Tuning a nanobody against a mycobacterial thioesterase domain protein

The target is a thioesterase domain-containing protein from Mycobacterium: MSYEPGPGAYNFAQLSGGSMAEMLDQTATHCGSLATGCPCPTLSMSVTILRAGTAKSYVATGRILKLTKTNAVLGADLDDDSGRRIATITVVSQLITDLGRLG

The starting nanobody, numbered sequentially along its chain, is: QVQLQESGGGLVQAGGSLRLSCAASGSSFIFNDMGWYRQAPGKLRELVAAINSNGNPYYADSVKGRFTISRDNAKNTVYLQMNSLKAEDTAVYYCNAVDYEGYPYKGYWGQGTQVTVSS

Computed backbone of the complex, before any changes:
């Protein structure tokens, strides 16, 4: 999946670690939701930053590491427009099935 | 008991527009993540768009640039503006809310509203 940060997330010398974490978390959890048809809200995440984010655009690629009845373990990688790996994430999410009313 | 009620679906010509609404009743969700999913006959339910409590939206690639999600936290309501509709957008659209006030998180789904796009 591709991800282009808005102007406020990247206006100067480099993308903040918080912006990278937000992009990666959203990419991972939405990858889970696309694959399962269920929301995958984050319970915990681990972000590793490998390079400064100084490019104008980035591609975040999500992946499913493990699905269980109640959880999704998800990952994502952030690459810049030159193909360099900027950061990576692992996310443990809750897999929201039809625990509430489906109406 | 918490309920989500979708409205705004219907029949529309290709290239047309619809605006879906989803209102929550029986609880307050002002801090929830909300989203729209759709399911066409014989297909799996798929994420269309989501919006977190901070107002940051996400769109599936198939709808990006055509659909806009928004929320009104005072009314516990989420909207989906659907423009440039195509036949492949035909589906039942379901609203979802995720409540983060405890563990495990609770999810709520609406009954769905039919969107039909004719060519």
């Amino acid at each position: 999946m591709s991800y282009e940060p808005g102007p406020g997330a990247y206006n100067f010398a480099q993308l903040s670690g918080g912006s990278m974490a937000e992009m990666l978390d959203q990419t991972a959890t939405h990858c889970g939701s696309l694959a399962t048809g269920c929301p995958c809200p984050t319970l915990s995440m681990s972000v590793t930053i490998l390079r400064a984010g100084t490019a104008k655009s980035y591609v975040a690629t999500g992946r499913i590491l493990k699905l269980t009845k109640t959880n999704a373990v998800l990952g994502a990688d952030l690459d810049d427009d030159s193909g360099r790996r900027i950061a990576t994430i692992t996310v443990v999410s809750q897999l929201i099935t039809d625990l509430g009313r489906l109406g | 008991q918490v309920q989500l009620q979708e409205s705004g679906g219907g029949l529309v010509q290709a290239g047309g527009s619809l605006r879906l609404s989803c209102a929550a009743s029986g609880s307050s969700f002002i801090f929830n993540d909300m989203g729209w999913y759709r399911q066409a006959p014989g297909k799996l339910r798929e994420l269309v768009a989501a919006i977190n409590s901070n107002g940051n939206p996400y769109y599936a690639d198939s709808v990006k640039g055509r659909f806009t999600i928004s929320r009104d936290n005072a009314k516990n309501t989420v909207y989906l503006q659907m423009n440039s509709l195509k036949a492949e957008d035909t589906a039942v659209y379901y609203c979802n809310a995720v409540d983060y006030e405890g563990y495990p998180y609770k999810g709520y789904w609406g009954q769905g509203t039919q969107v039909t796009v004719s060519s």

All structures here are computed, and each effect on binding is a prediction from the modelled interface rather than a measurement.

Binder Y105, in CDR3, packs against target P41, L43 and Q94 and hydrogen-bonds to Q94 and the T42 backbone. Is Y105N predicted to enhance affinity, reduce it or leave it unchanged? It reduces it sharply, and no reliable binding mode emerges. Asparagine can form hydrogen bonds, but probably lacks the reach and broad face of the ring.

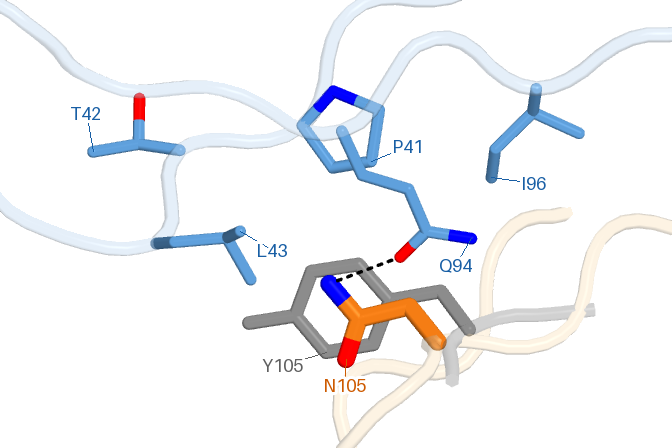
Y105N beside target P41, T42, L43, Q94 and I96, with the old side chain gray, the new one orange and the target's residues blue. These views use one predicted model apiece and draw its polar contacts as dashes; a bond that most other predictions lack is treated as absent in the text.

G107, also in CDR3, grazes target I96. Will the target be bound less tightly after G107E? Yes, the prediction is weaker, with an uncertain docking position. A long, charged side chain may fit poorly beside the nonpolar isoleucine.

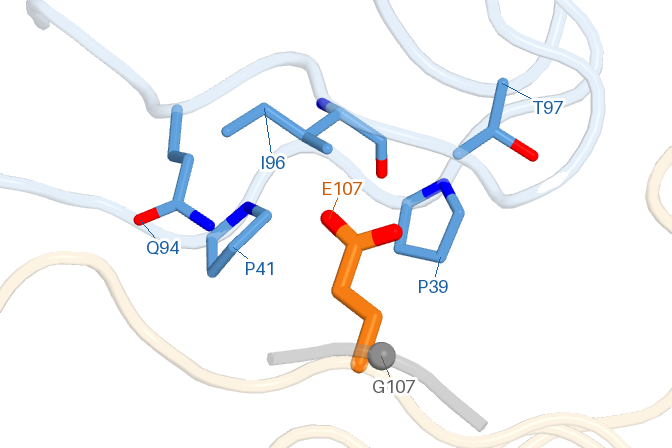
G107E with target P39, P41, Q94, I96 and T97.

P104 in CDR3 only brushes target Q94. True or false: P104I would outperform the parent sequence, meaning the best design so far. False, it is predicted to do far worse and finds no convincing placement. So light a contact hardly explains that, but proline restricts the backbone and may hold the neighboring Y105 in place.

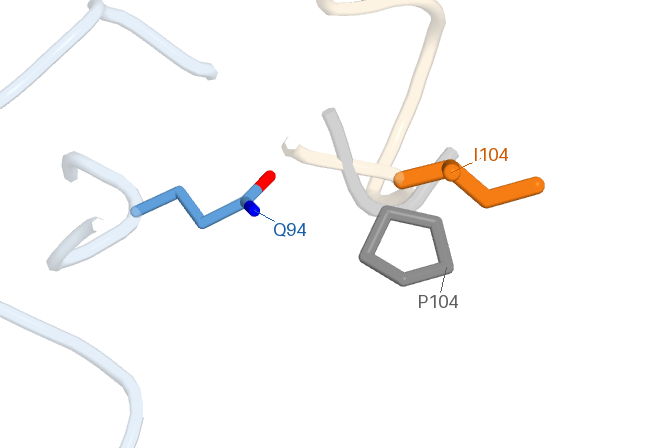
P104I laid onto the parent's pose, near target Q94.

In CDR3, N96 rests on target P39, while Y105 lies across P41, L43 and Q94. Should N96I with Y105S be avoided? Yes, predicted binding drops steeply and the complex is unresolved. Losing the tyrosine could be enough, given Y105N, so we learn little about N96I itself.

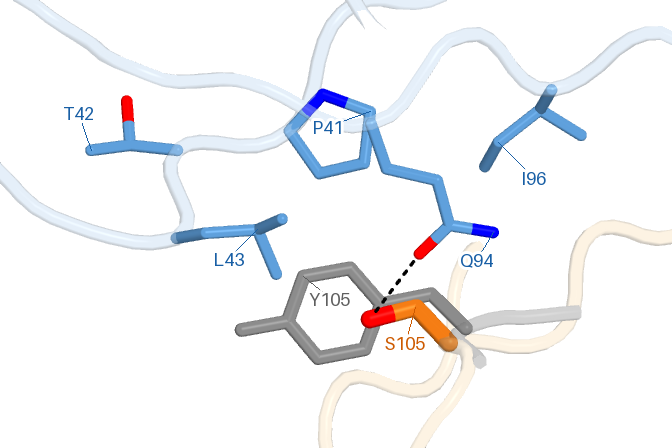
Y105S with target P41, T42, L43, Q94 and I96.

Y58 in CDR2 packs against target H30, and Y108 in CDR3 skims target R101. Is Y58H with Y108L beneficial, detrimental or neutral? Neutral, by prediction. H58 keeps the H30 contact, reaches M1 and hydrogen-bonds to Q26, while L108 makes no lasting contact. Neither tyrosine seems essential, although opposing effects could cancel. The pair is not kept.

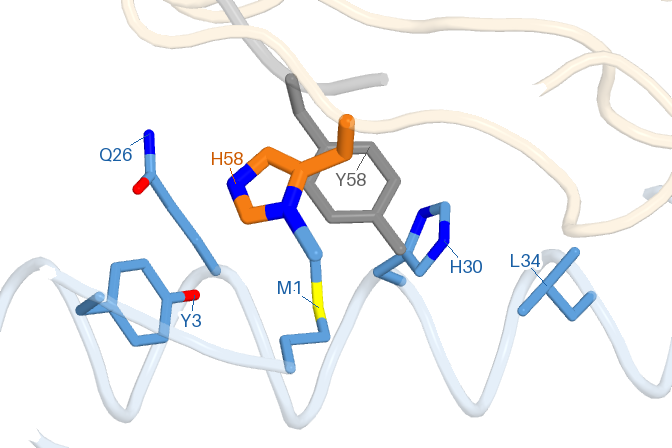
Y58H among target M1, Y3, Q26, H30 and L34.

N52 in CDR2 lightly touches target E22 and Q26. Relative to the parent sequence, is N52S a tighter or a looser binder? Neither, as predicted affinity is about the same. The shorter serine loses steady contact, and binder R45 gains a salt bridge to target D98. Position 52 appears to contribute little, and the parent sequence stays.

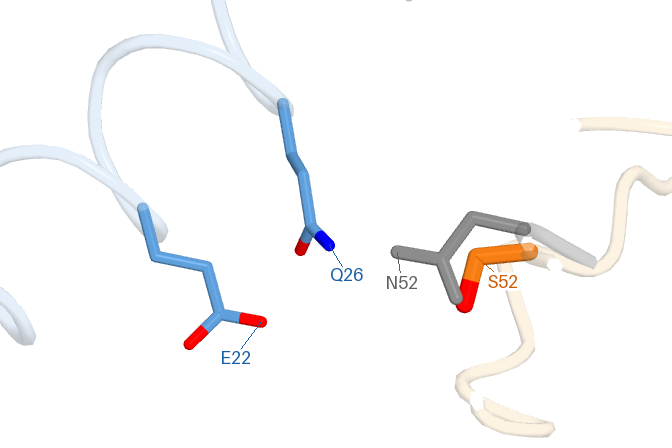
N52S near target E22 and Q26.

F31 in CDR1 has no persistent target contact, and P104 sits at the edge of target Q94. How should F31L with P104G be classified? As strongly affinity-reducing in the prediction, with no dependable pose. Flexible glycine may loosen a loop that proline braces, though F31L could share the blame.

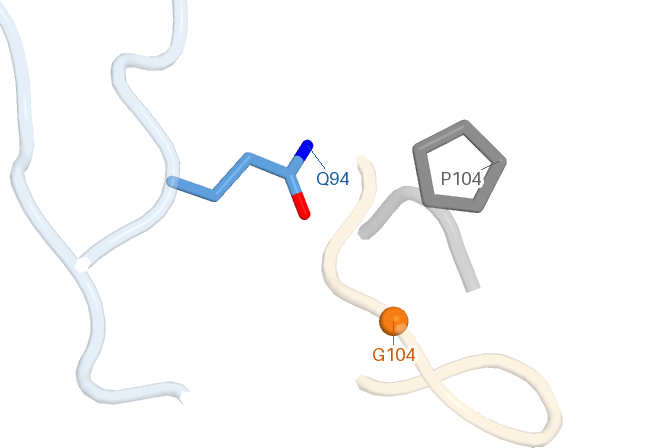
P104G overlaid on the parent's pose, near target Q94.

Back at the glycine that grazes target I96, does G107D loosen binding? Yes, predicted binding is much weaker, and the nanobody has no clear docking position. Both acidic replacements fare poorly here, suggesting that their charge or their bulk is unwelcome.

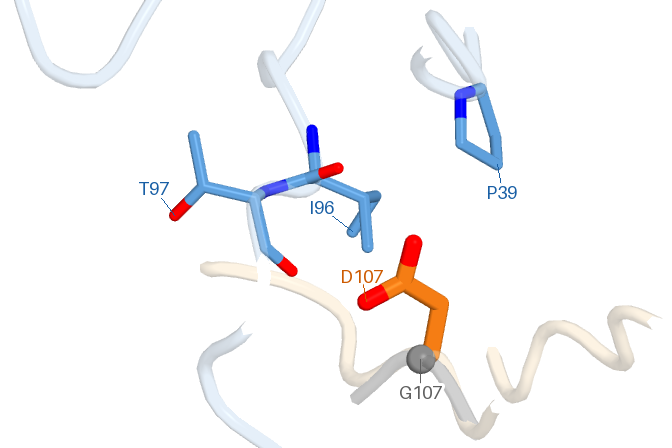
G107D laid onto the parent's pose, with target P39, I96 and T97.

Binder D33 in CDR1 makes no steady contact, and G107 just reaches target I96. True or false: D33E with G107A would beat the parent sequence. True, it is predicted to bind better and becomes the new parent sequence. E33 hydrogen-bonds to target H30 and A107 packs against I96, although binder Y37 loses its contact with target P39. Glutamate's extra carbon plausibly supplies the reach, while alanine offers a small nonpolar surface. Either replacement, or both, could account for the gain.

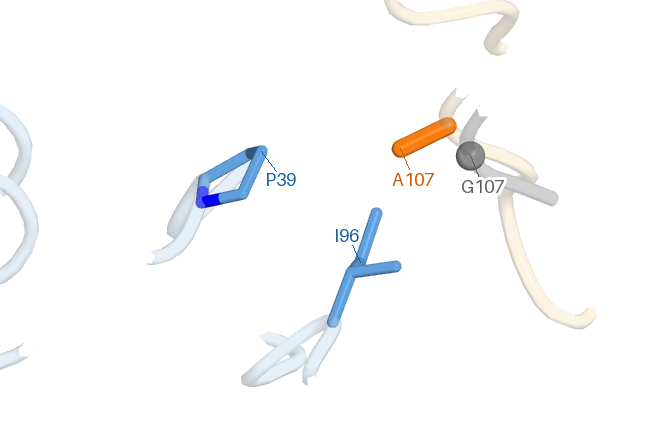
G107A with target P39 and I96.

A50 in CDR2 makes only glancing contact with target H30. Is A50Y one to avoid? Yes, predicted binding drops. Y50 does pack against H30, but the hydrogen bond from binder E33 disappears. The large ring may crowd out a more useful interaction with the same histidine.

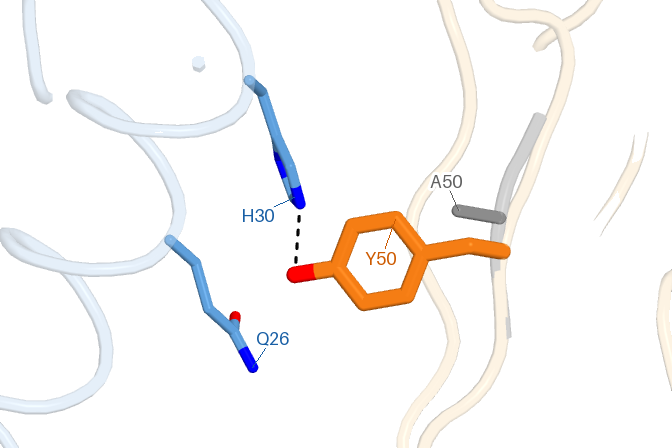
A50Y beside target Q26 and H30.

Binder E33 hydrogen-bonds to target H30, and Y58 now packs against both M1 and H30. Which label fits E33G with Y58R: beneficial, detrimental or neutral? Detrimental, by a wide predicted margin, and the binding mode is uncertain. Glycine cannot supply the side-chain hydrogen bond, and arginine puts a positive charge near the histidine. Disturbing both partners of H30 may be too much, but their effects cannot be separated.

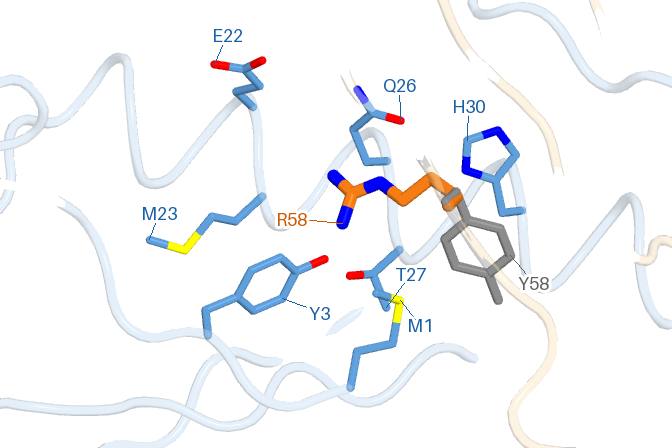
Y58R laid onto the parent's pose, with target M1, Y3, E22, M23, Q26, T27 and H30.

Y58V replaces that same ring against target M1 and H30, this time alone. Is the variant tighter or looser than the parent sequence? Neither, the predictions roughly match. V58 retains those contacts and adds Q26, binder Y37 regains target P39, and the backbone of binder N56 hydrogen-bonds to target Q26. A ring seems unnecessary here, but the added contacts bring no clear benefit, so Y58 stays.

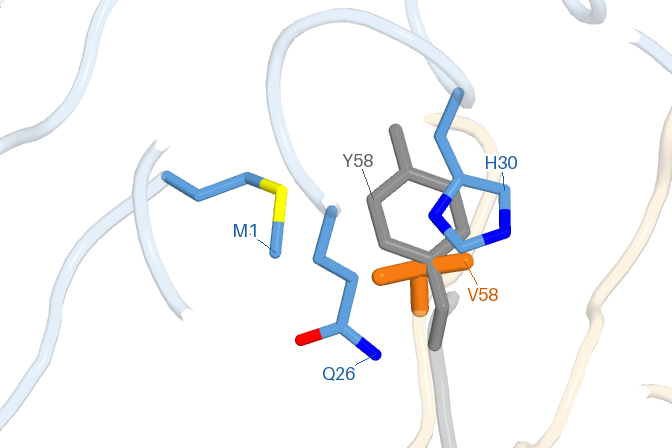
Y58V with target M1, Q26 and H30.

P104L puts leucine in place of the proline that brushes target Q94. Is it affinity-enhancing, affinity-reducing or neutral? It is predicted to reduce affinity greatly, leaving no trustworthy pose. As with isoleucine, a nonpolar side chain alone apparently cannot stand in for proline.

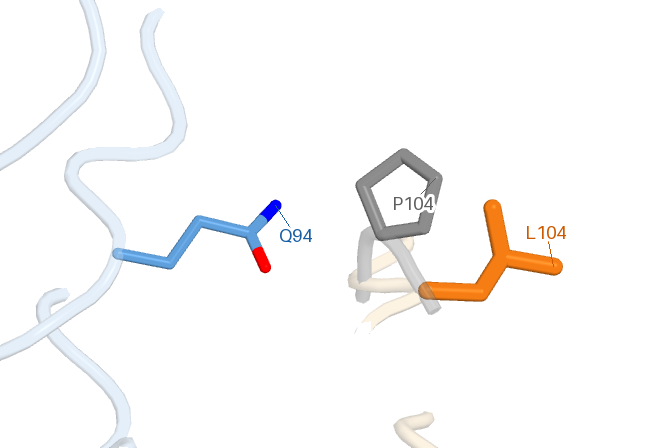
P104L overlaid on the parent's pose, near target Q94.

P104N offers target Q94 a polar neighbor at the same spot. Will the target be held less tightly? Yes, far less in the prediction, again without a settled complex. Polar and nonpolar replacements suffer alike, which points to proline's backbone geometry as the likely requirement.

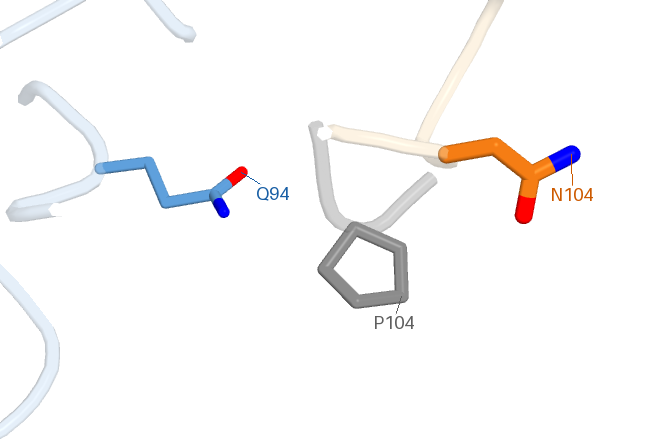
P104N laid onto the parent's pose, near target Q94.

In CDR3, Y100 packs against target P41 and Y103 against L43. True or false: Y100F with Y103W would outperform the parent sequence. False, the two are predicted to roughly tie. F100 and W103 keep the same partners, suggesting that neither hydroxyl is crucial and that position 103 has room for a larger ring. The pair is not carried forward.

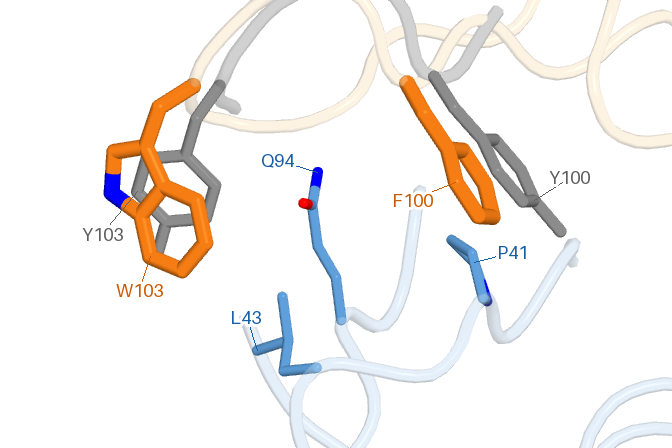
Y100F and Y103W with target P41, L43 and Q94.

Y58 contacts target M1 and H30, while V98 in CDR3 sits against target P39 and P41. Should Y58H with V98E be avoided? Yes, predicted binding falls heavily and no credible pose remains. V98E is the likelier cause, since it brings a charge to a nonpolar proline surface and Y58H was tolerated before. That was in a different pairing and parent, however, so the attribution is tentative.

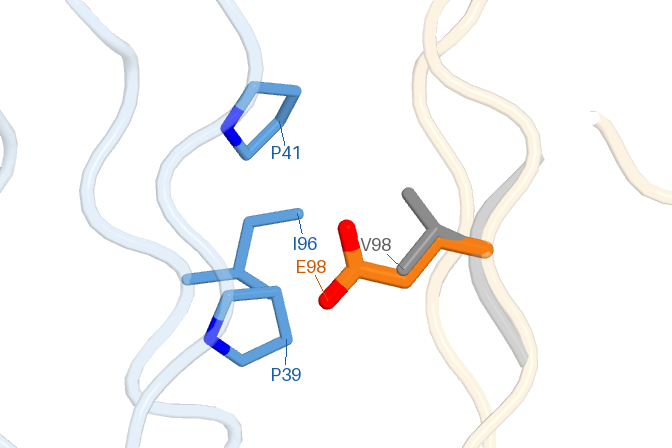
V98E laid onto the parent's pose, with target P39, P41 and I96.

Y100E swaps the CDR3 ring resting on target P41 for an acidic side chain. Is it beneficial, detrimental or neutral? Beneficial, with a large predicted gain, and it becomes the parent sequence. E100 still packs against P41, perhaps through the carbon portion of its side chain. No new hydrogen bond or salt bridge appears, so the contacts do not explain the improvement.

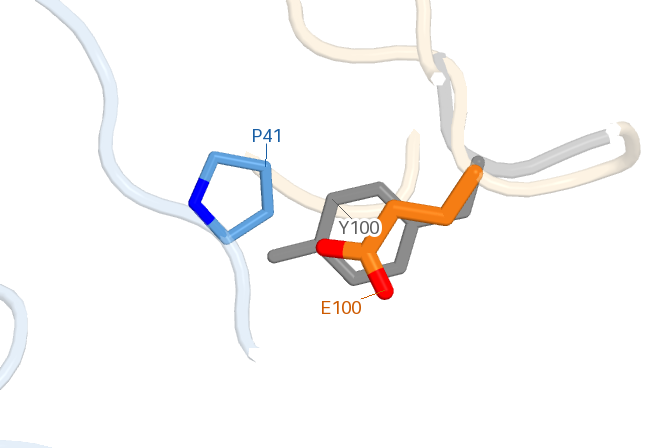
Y100E beside target P41.

The best design carries D33E, Y100E and G107A. It is predicted to bind far better than the start, with moderate confidence in the modelled interface.

Its sequence is: QVQLQESGGGLVQAGGSLRLSCAASGSSFIFNEMGWYRQAPGKLRELVAAINSNGNPYYADSVKGRFTISRDNAKNTVYLQMNSLKAEDTAVYYCNAVDEEGYPYKAYWGQGTQVTVSS

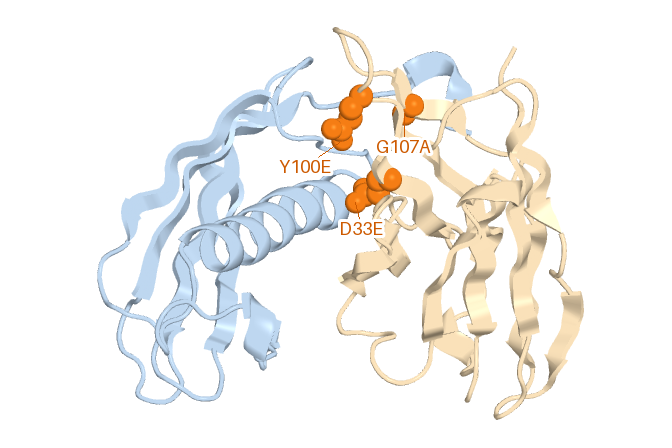
The final complex, with the target pale blue, the binder pale orange and the side chains that differ from the start as orange spheres.

Along the target's stretch from P39 to L43 and the nearby Q94 and I96, the predictions favor a CDR3 that keeps Y105 for packing and hydrogen bonds, with P104 probably setting its shape. They also favor nonpolar V98 against the target's prolines, an aromatic residue at 103 against L43, and glutamate over tyrosine at 100. A small side chain suits 107, where alanine meets I96.

Around target H30, the favored arrangement is a hydrogen-bonding glutamate at binder position 33 and a small residue at 50, with tyrosine, valine or possibly histidine at 58. Binder N56 hydrogen-bonds to target E22. In the framework, L47 covers target H30, S33 and L34, Y37 and R45 meet G37, and W109 rests on P39, though none of these binder positions was varied.

The predictions argue against replacing binder P104, shrinking Y105, or putting an acid at 107 or a bulky ring at 50. With less certainty, they also disfavor a charge at 98 and the pairing of glycine at 33 with arginine at 58.